# A nanobody against the phosphatase NudJ

NudJ is a Nudix-family phosphatase from Gammaproteobacteria. The site considered here comprised a helical face of leucines mixed with polar side chains, an adjacent strand with accessible backbone, and a nearby loop bearing both hydrophobic and charged residues. All structures and outcomes below were computed, and none was measured.

Target sequence: MTFCPHNTVAVVVEQPAELKTPGDITQRFLIVEEISDGRQVFNQPAGHLEKGETLLQAALRETLEETAWQISLTGCLGQYQYTSPDNGECYLRTCFVGRALSHDPALKLDADIVQTHWLSQQELQQRQAELRSPLVMQVINDYLQGRVYPLNSVQHID

Starting nanobody: QVQLVESGGGLVQAGGSLRLSCAASGSIFNAFGMGWYRQAPGKQRELVATIMRTGRINYADSVKGRFTISRDNAKNTVYLQMNSLKPEDTAVYYCRHLVLGEYGTEDYWGQGTQVTVSS

Numbering runs sequentially along each chain, without an antibody scheme. In the starting model, binder F32 in CDR1 and L100 in CDR3 lay against the helix, while Y103 and T105 made main-chain hydrogen bonds to target L73 and I71. Binder R56 and R96 formed salt bridges with target D110 and D104, respectively. Each step made replacements in the current lead, the best design up to that point.

## Step 1: L98→I and T105→Q

Relative to the starting design, L98→I with T105→Q greatly weakened the predicted association. In CDR3, L98 had rested on target L107, while T105 had hydrogen-bonded to target Q70 and the I71 backbone. The variant could not be placed reliably. Losing a β-branched threonine may have disturbed the strand pairing, but neither replacement was tested alone.

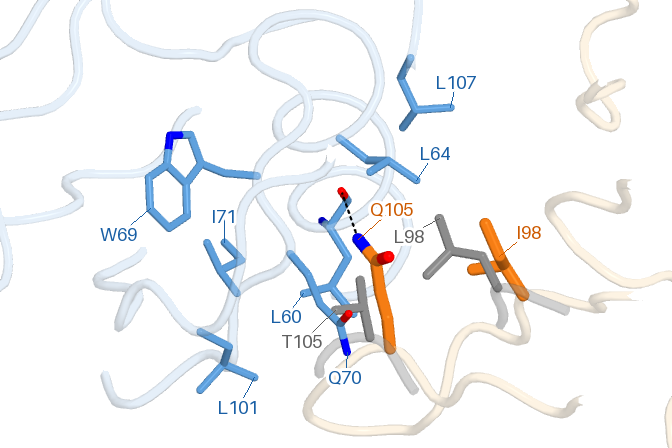
Binder L98→I and T105→Q near target L64, Q70, I71 and L107, with old side chains gray, new ones orange and target residues blue. Dashes in these pictures mark polar contacts in a single prediction; the discussion ignores those that don't recur across predictions.

## Step 2: G33→S and G104→V

G33→S with G104→V left the nanobody a much weaker predicted binder. G33 in CDR1 had made no consistent contact, and G104 in CDR3 had only grazed target L60, I71 and S72. No dependable pose emerged, and those sparse contacts did not reveal which replacement was responsible.

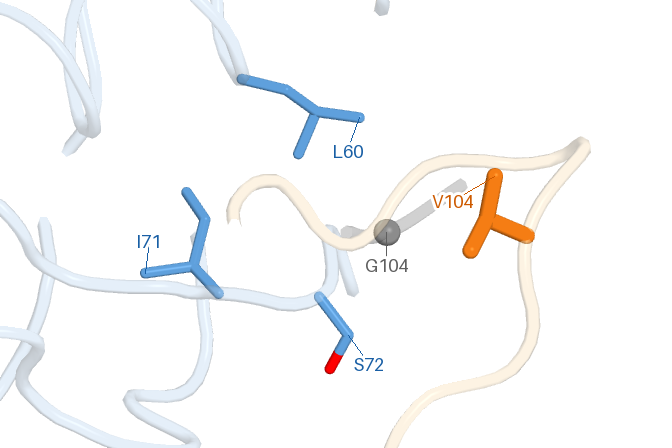
Binder G104→V, overlaid on the earlier pose, beside target L60, I71 and S72.

## Step 3: R96→K and G101→W

Had the lead taken on R96→K and G101→W, the expected result would have been a large loss of binding. Within CDR3, R96 had engaged both Q70 and D104 of the target, while G101 had brushed target Q57 and L60. The variant found no convincing orientation. Lysine may have been unable to reproduce arginine's two interactions, or tryptophan may have crowded the helix.

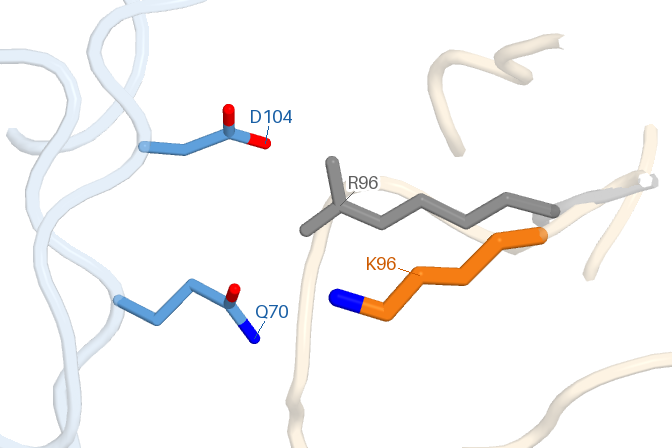
Binder R96→K, overlaid on the earlier pose, with target Q70 and D104.

## Step 4: T50→R and R53→H

With T50→R and R53→H set against the current lead, the predicted advantage went to the lead. In CDR2, position 50 exchanged a glancing contact with target A106 for packing against L107. Binder R53 had sat near the similarly charged target R61, whereas H53 lay against target E53 and Q57 and hydrogen-bonded to the latter. These looked like local gains, but binder L100 lost its contact with R61, which may have outweighed them.

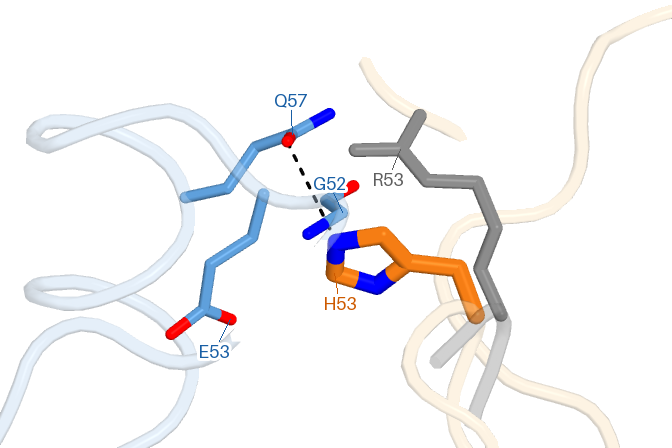
Binder R53→H near target G52, E53 and Q57, with the old binder overlaid on the new pose.

## Step 5: M52→R and D107→E

The outcome of M52→R with D107→E was a predicted gain in binding, and this variant became the current lead. M52 in CDR2 had leaned on target L107; arginine instead hydrogen-bonded to the target's K108 backbone and formed a salt bridge with D110. Binder position 107 in CDR3 only skimmed target Q70 before and after, and binder R96 lost its hydrogen bond to Q70. A long cationic side chain meeting the loop's aspartate seemed the likelier source of the gain, although it was not isolated.

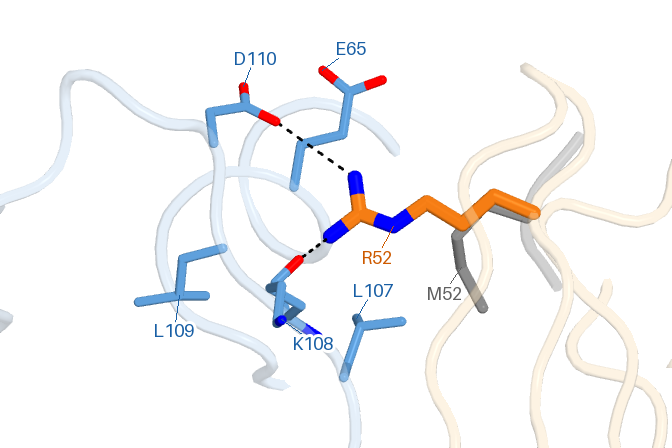
Binder M52→R with target E65, L107, K108, L109 and D110.

## Step 6: L100→Q

Relative to the current lead, L100→Q sharply weakened the modelled association. This CDR3 leucine had nestled against target L60 and R61, and with glutamine the complex was no longer well defined. A polar amide was probably a poor partner for a patch made of leucine and the aliphatic stem of arginine.

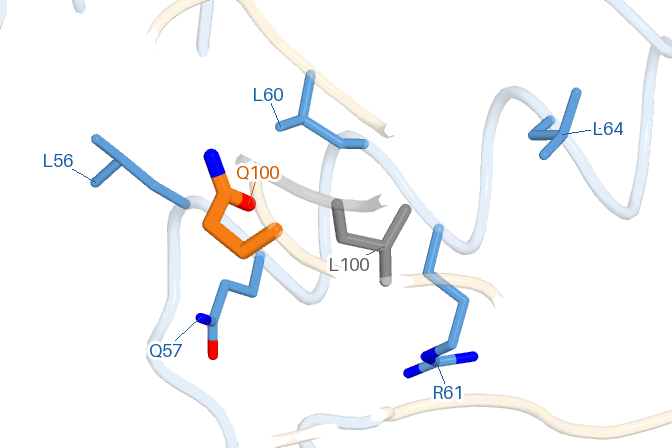
Binder L100→Q among target L56, Q57, L60, R61 and L64.

## Step 7: R56→T and T105→M

R56→T with T105→M left a far weaker binder in the prediction. R56 in CDR2 had paired with target D110, and T105 had lain against target Q70 while bonding to the I71 backbone. There was no trustworthy new pose. Threonine could not supply the salt bridge, and methionine may have suited the strand less well, so either could have contributed.

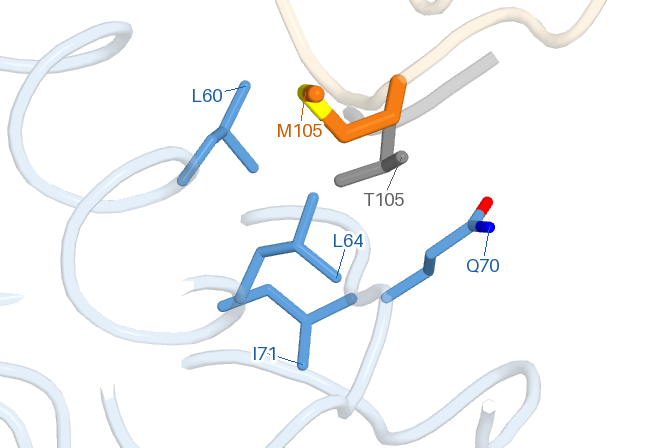
Binder T105→M near target L60, L64, Q70 and I71.

## Step 8: L98→K and E102→D

Adopting L98→K and E102→D in CDR3 would have brought a large predicted loss of binding. In the current lead, L98 contacted target L64, and E102 only just reached target L56. The variant's placement was uncertain. Putting a charge against a leucine seemed the more probable cause, though the shorter acid could not be excluded.

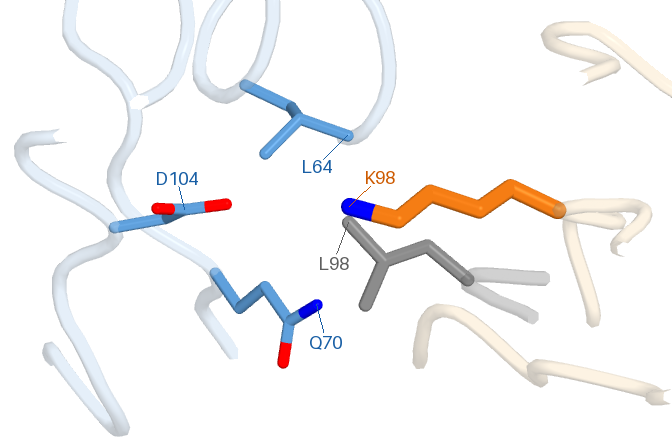
Binder L98→K with target L64, Q70 and D104.

## Step 9: F32→N and G101→P

F32→N with G101→P, compared with the current lead, gave the lead a wide computed advantage. F32 had spread across target R61, L64, E65 and L107, whereas G101 had scarcely met the helix. No reliable complex was obtained. Asparagine presumably could not cover the aromatic ring's footprint, and proline may also have distorted CDR3.

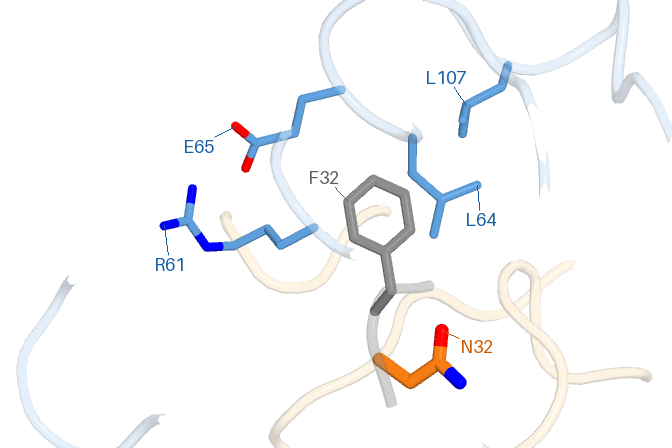
Binder F32→N, overlaid on the earlier pose, with target R61, L64, E65 and L107.

## Step 10: L98→F and Y103→V

The outcome of L98→F with Y103→V was a large loss of predicted binding. F98 kept the contact with target L64 and added Q70. V103 retained the main-chain bond to target L73 and the packing against L151, but lost L56. Binder R53 also gained a salt bridge to target E50. These contacts did not account for so large a drop.

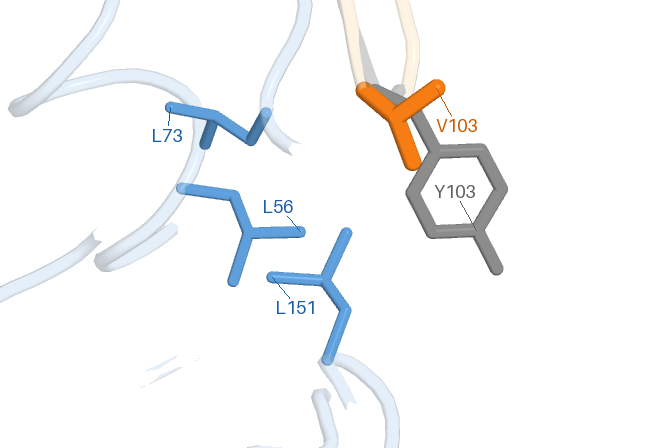
Binder Y103→V with target L56, L73 and L151.

## Step 11: N58→D and L98→I

Relative to the current lead, N58→D with L98→I strengthened the predicted association, and both were carried forward. Their partners were unchanged: position 58 in CDR2 lay against target K108, and position 98 against target L64. Binder framework residue K64 now approached K108 as well, so aspartate may have helped by offsetting the positive charges. Isoleucine may also have fitted better. Its acceptance here cast suspicion on T105→Q in step 1, albeit in a different background.

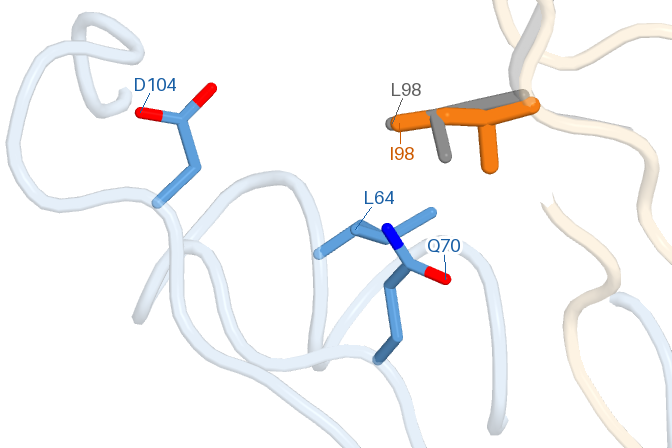
Binder L98→I with target L64, Q70 and D104.

## Step 12: L100→D and G101→T

L100→D with G101→T left the design a much poorer binder by computation. L100 had covered target L60 and R61, with G101 lightly touching Q57 and L60, and the variant had no well-defined pose. Although aspartate might have paired with R61, the result agreed with step 6 in suggesting a need for nonpolar packing. Losing the glycine may have added to the cost.

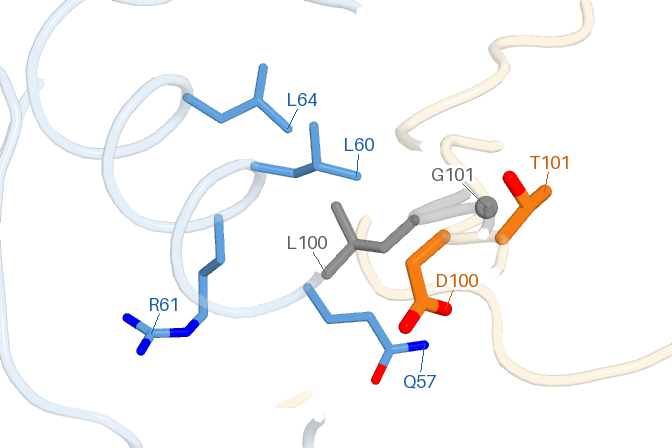
Binder L100→D and G101→T, overlaid on the earlier pose, near target Q57, L60, R61 and L64.

## Step 13: G104→V

When the binder took on G104→V alone, the result was an improvement in predicted binding and a new lead. Where glycine had hardly touched target L60, I71 and S72, valine packed against S72, although binder Y103 lost its contact with target L56. A β-branched residue plausibly favored the extended backbone between Y103 and T105. The loss in step 2 therefore probably reflected G33→S or the earlier background.

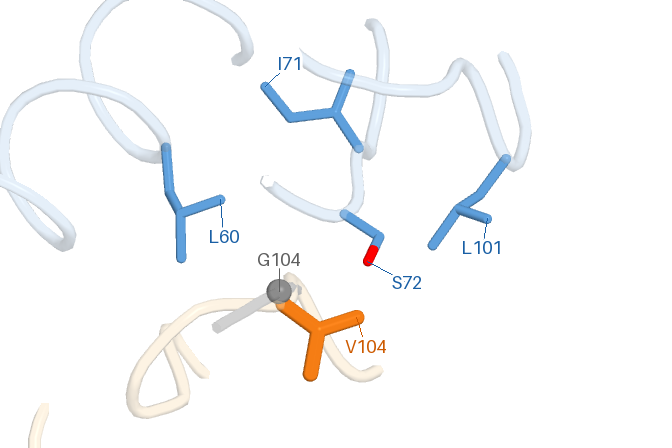
Binder G104→V with target L60, I71, S72 and L101.

## Step 14: N30→G and R53→S

Between the variant carrying N30→G and R53→S and the current lead, the prediction strongly favored the lead. N30 in CDR1 had rested against target Q57, while R53 by now had no persistent partner. The variant could not be positioned with confidence. Glycine removed a contacting side chain, but its effect could not be separated from the serine's.

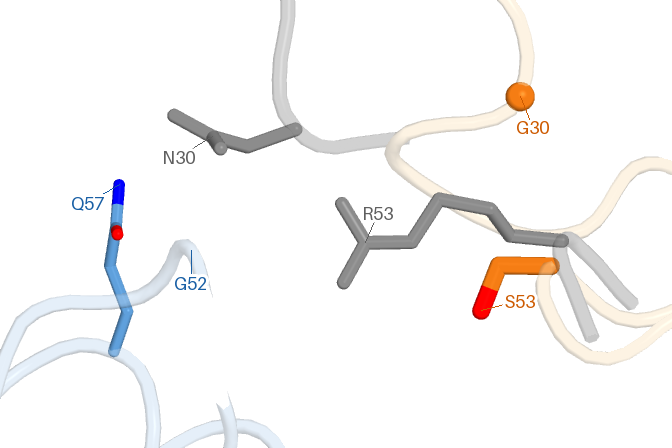
Binder N30→G and R53→S, overlaid on the earlier pose, near target G52 and Q57.

## Step 15: V99→F and G101→R

The outcome of V99→F with G101→R was a severe loss of modelled binding. In CDR3, V99 had lacked a regular target contact and G101 had only skirted target Q57 and L60. With no credible new pose, the cause remained unclear, though added bulk at either position might have reshaped the loop around binder L100.

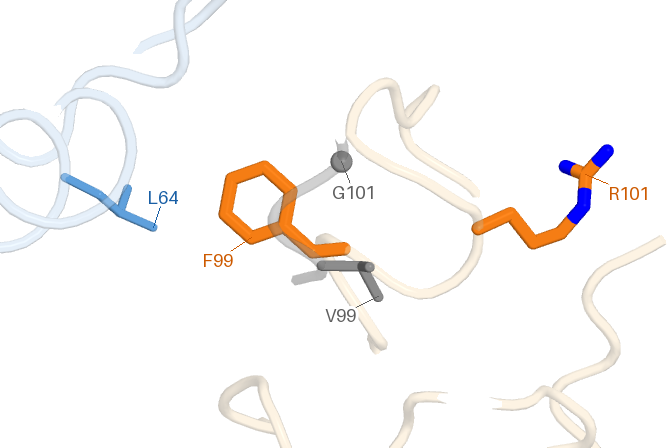
Binder V99→F and G101→R, overlaid on the earlier pose, near target L64.

## Step 16: F29→S

Relative to the current lead, F29→S did not appreciably alter the predicted association, and it was not retained. Neither side chain at this CDR1 position made a lasting target contact, which probably explained why so different a residue was tolerated.

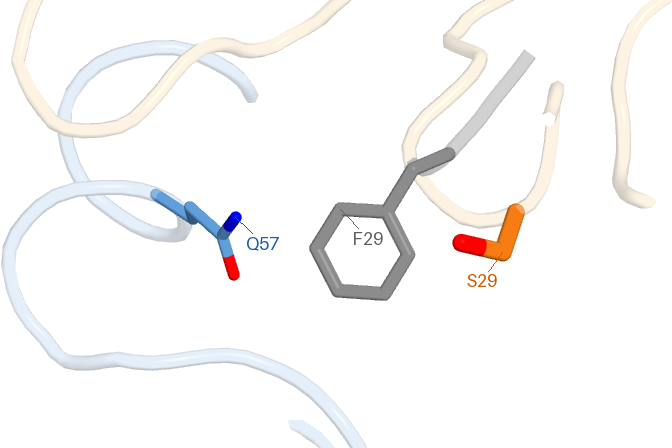
Binder F29→S with target Q57.

## Step 17: R53→S

R53→S alone left the nanobody a far weaker predicted binder. The arginine had no stable target contact in the lead, yet the variant could not be placed reliably, so direct contacts offered no explanation. An influence on CDR2 conformation or overall charge was possible. This replacement could thus have accounted for step 14 without N30→G.

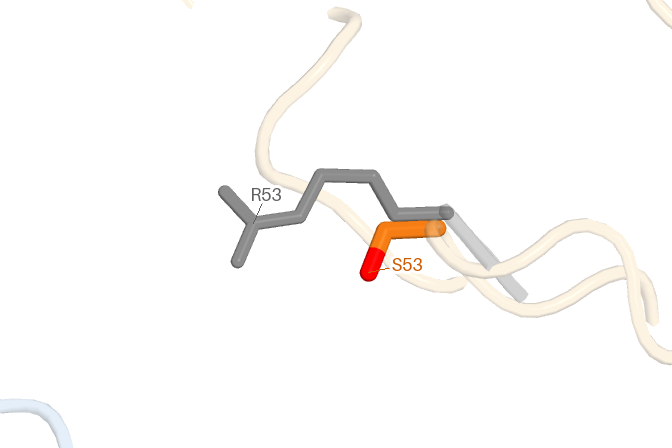
Binder R53→S, overlaid on the earlier pose, with no target residue near enough to draw.

## Step 18: R53→S and V99→F

Had the lead acquired R53→S and V99→F, a large loss of binding would have been expected. Neither original residue had consistently touched the target, and the variant's pose was again unresolved. Since serine alone had been so costly, this showed only that phenylalanine did not rescue it.

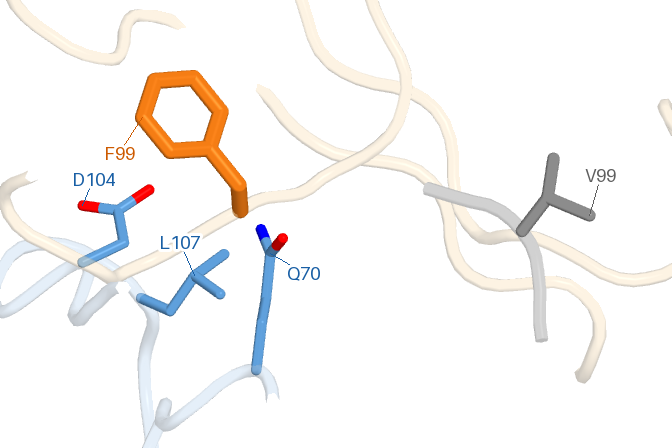
Binder V99→F, overlaid on the earlier pose, with target Q70, D104 and L107.

## The resulting design and what NudJ asks of a binder

The best design came from step 13 and carried M52→R, N58→D, L98→I, G104→V and D107→E. Its predicted binding was far better than that of the starting nanobody, and its interface was confidently modelled.

Final sequence: QVQLVESGGGLVQAGGSLRLSCAASGSIFNAFGMGWYRQAPGKQRELVATIRRTGRIDYADSVKGRFTISRDNAKNTVYLQMNSLKPEDTAVYYCRHIVLGEYVTEEYWGQGTQVTVSS

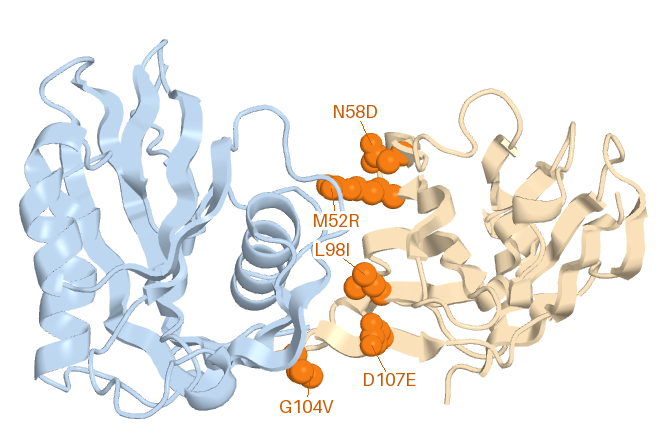
The whole final complex, with the target pale blue, the binder pale orange and side chains that differ from the start as orange spheres.

Against the target helix, the predictions favored hydrophobic binder residues: aromatic F32 over target R61, L64 and E65, aliphatic I98 against L64, and L100 on L60 and R61. Along the target strand, they favored main-chain pairing through binder Y103 and T105, with β-branched V104 between them against target S72. Binder E107 also hydrogen-bonded to target Q70 in the final model.

Around the target loop, the preference appeared to be for complementary charge: binder R52 and R56 on target D110 and the neighboring backbone, binder D58 beside target K108, and binder R96 on target D104. From the framework, Y37 hydrogen-bonded to that same D104 and L47 covered target A106.

The clearest things to avoid, on these predictions, were a polar residue at binder position 100 and serine in place of R53, despite that arginine's lack of contacts. Replacing binder F32, G33, R56, R96, G101, Y103 or T105, or putting lysine or phenylalanine at 98, also accompanied large predicted losses, but only in pairs, so each of those warnings was less certain.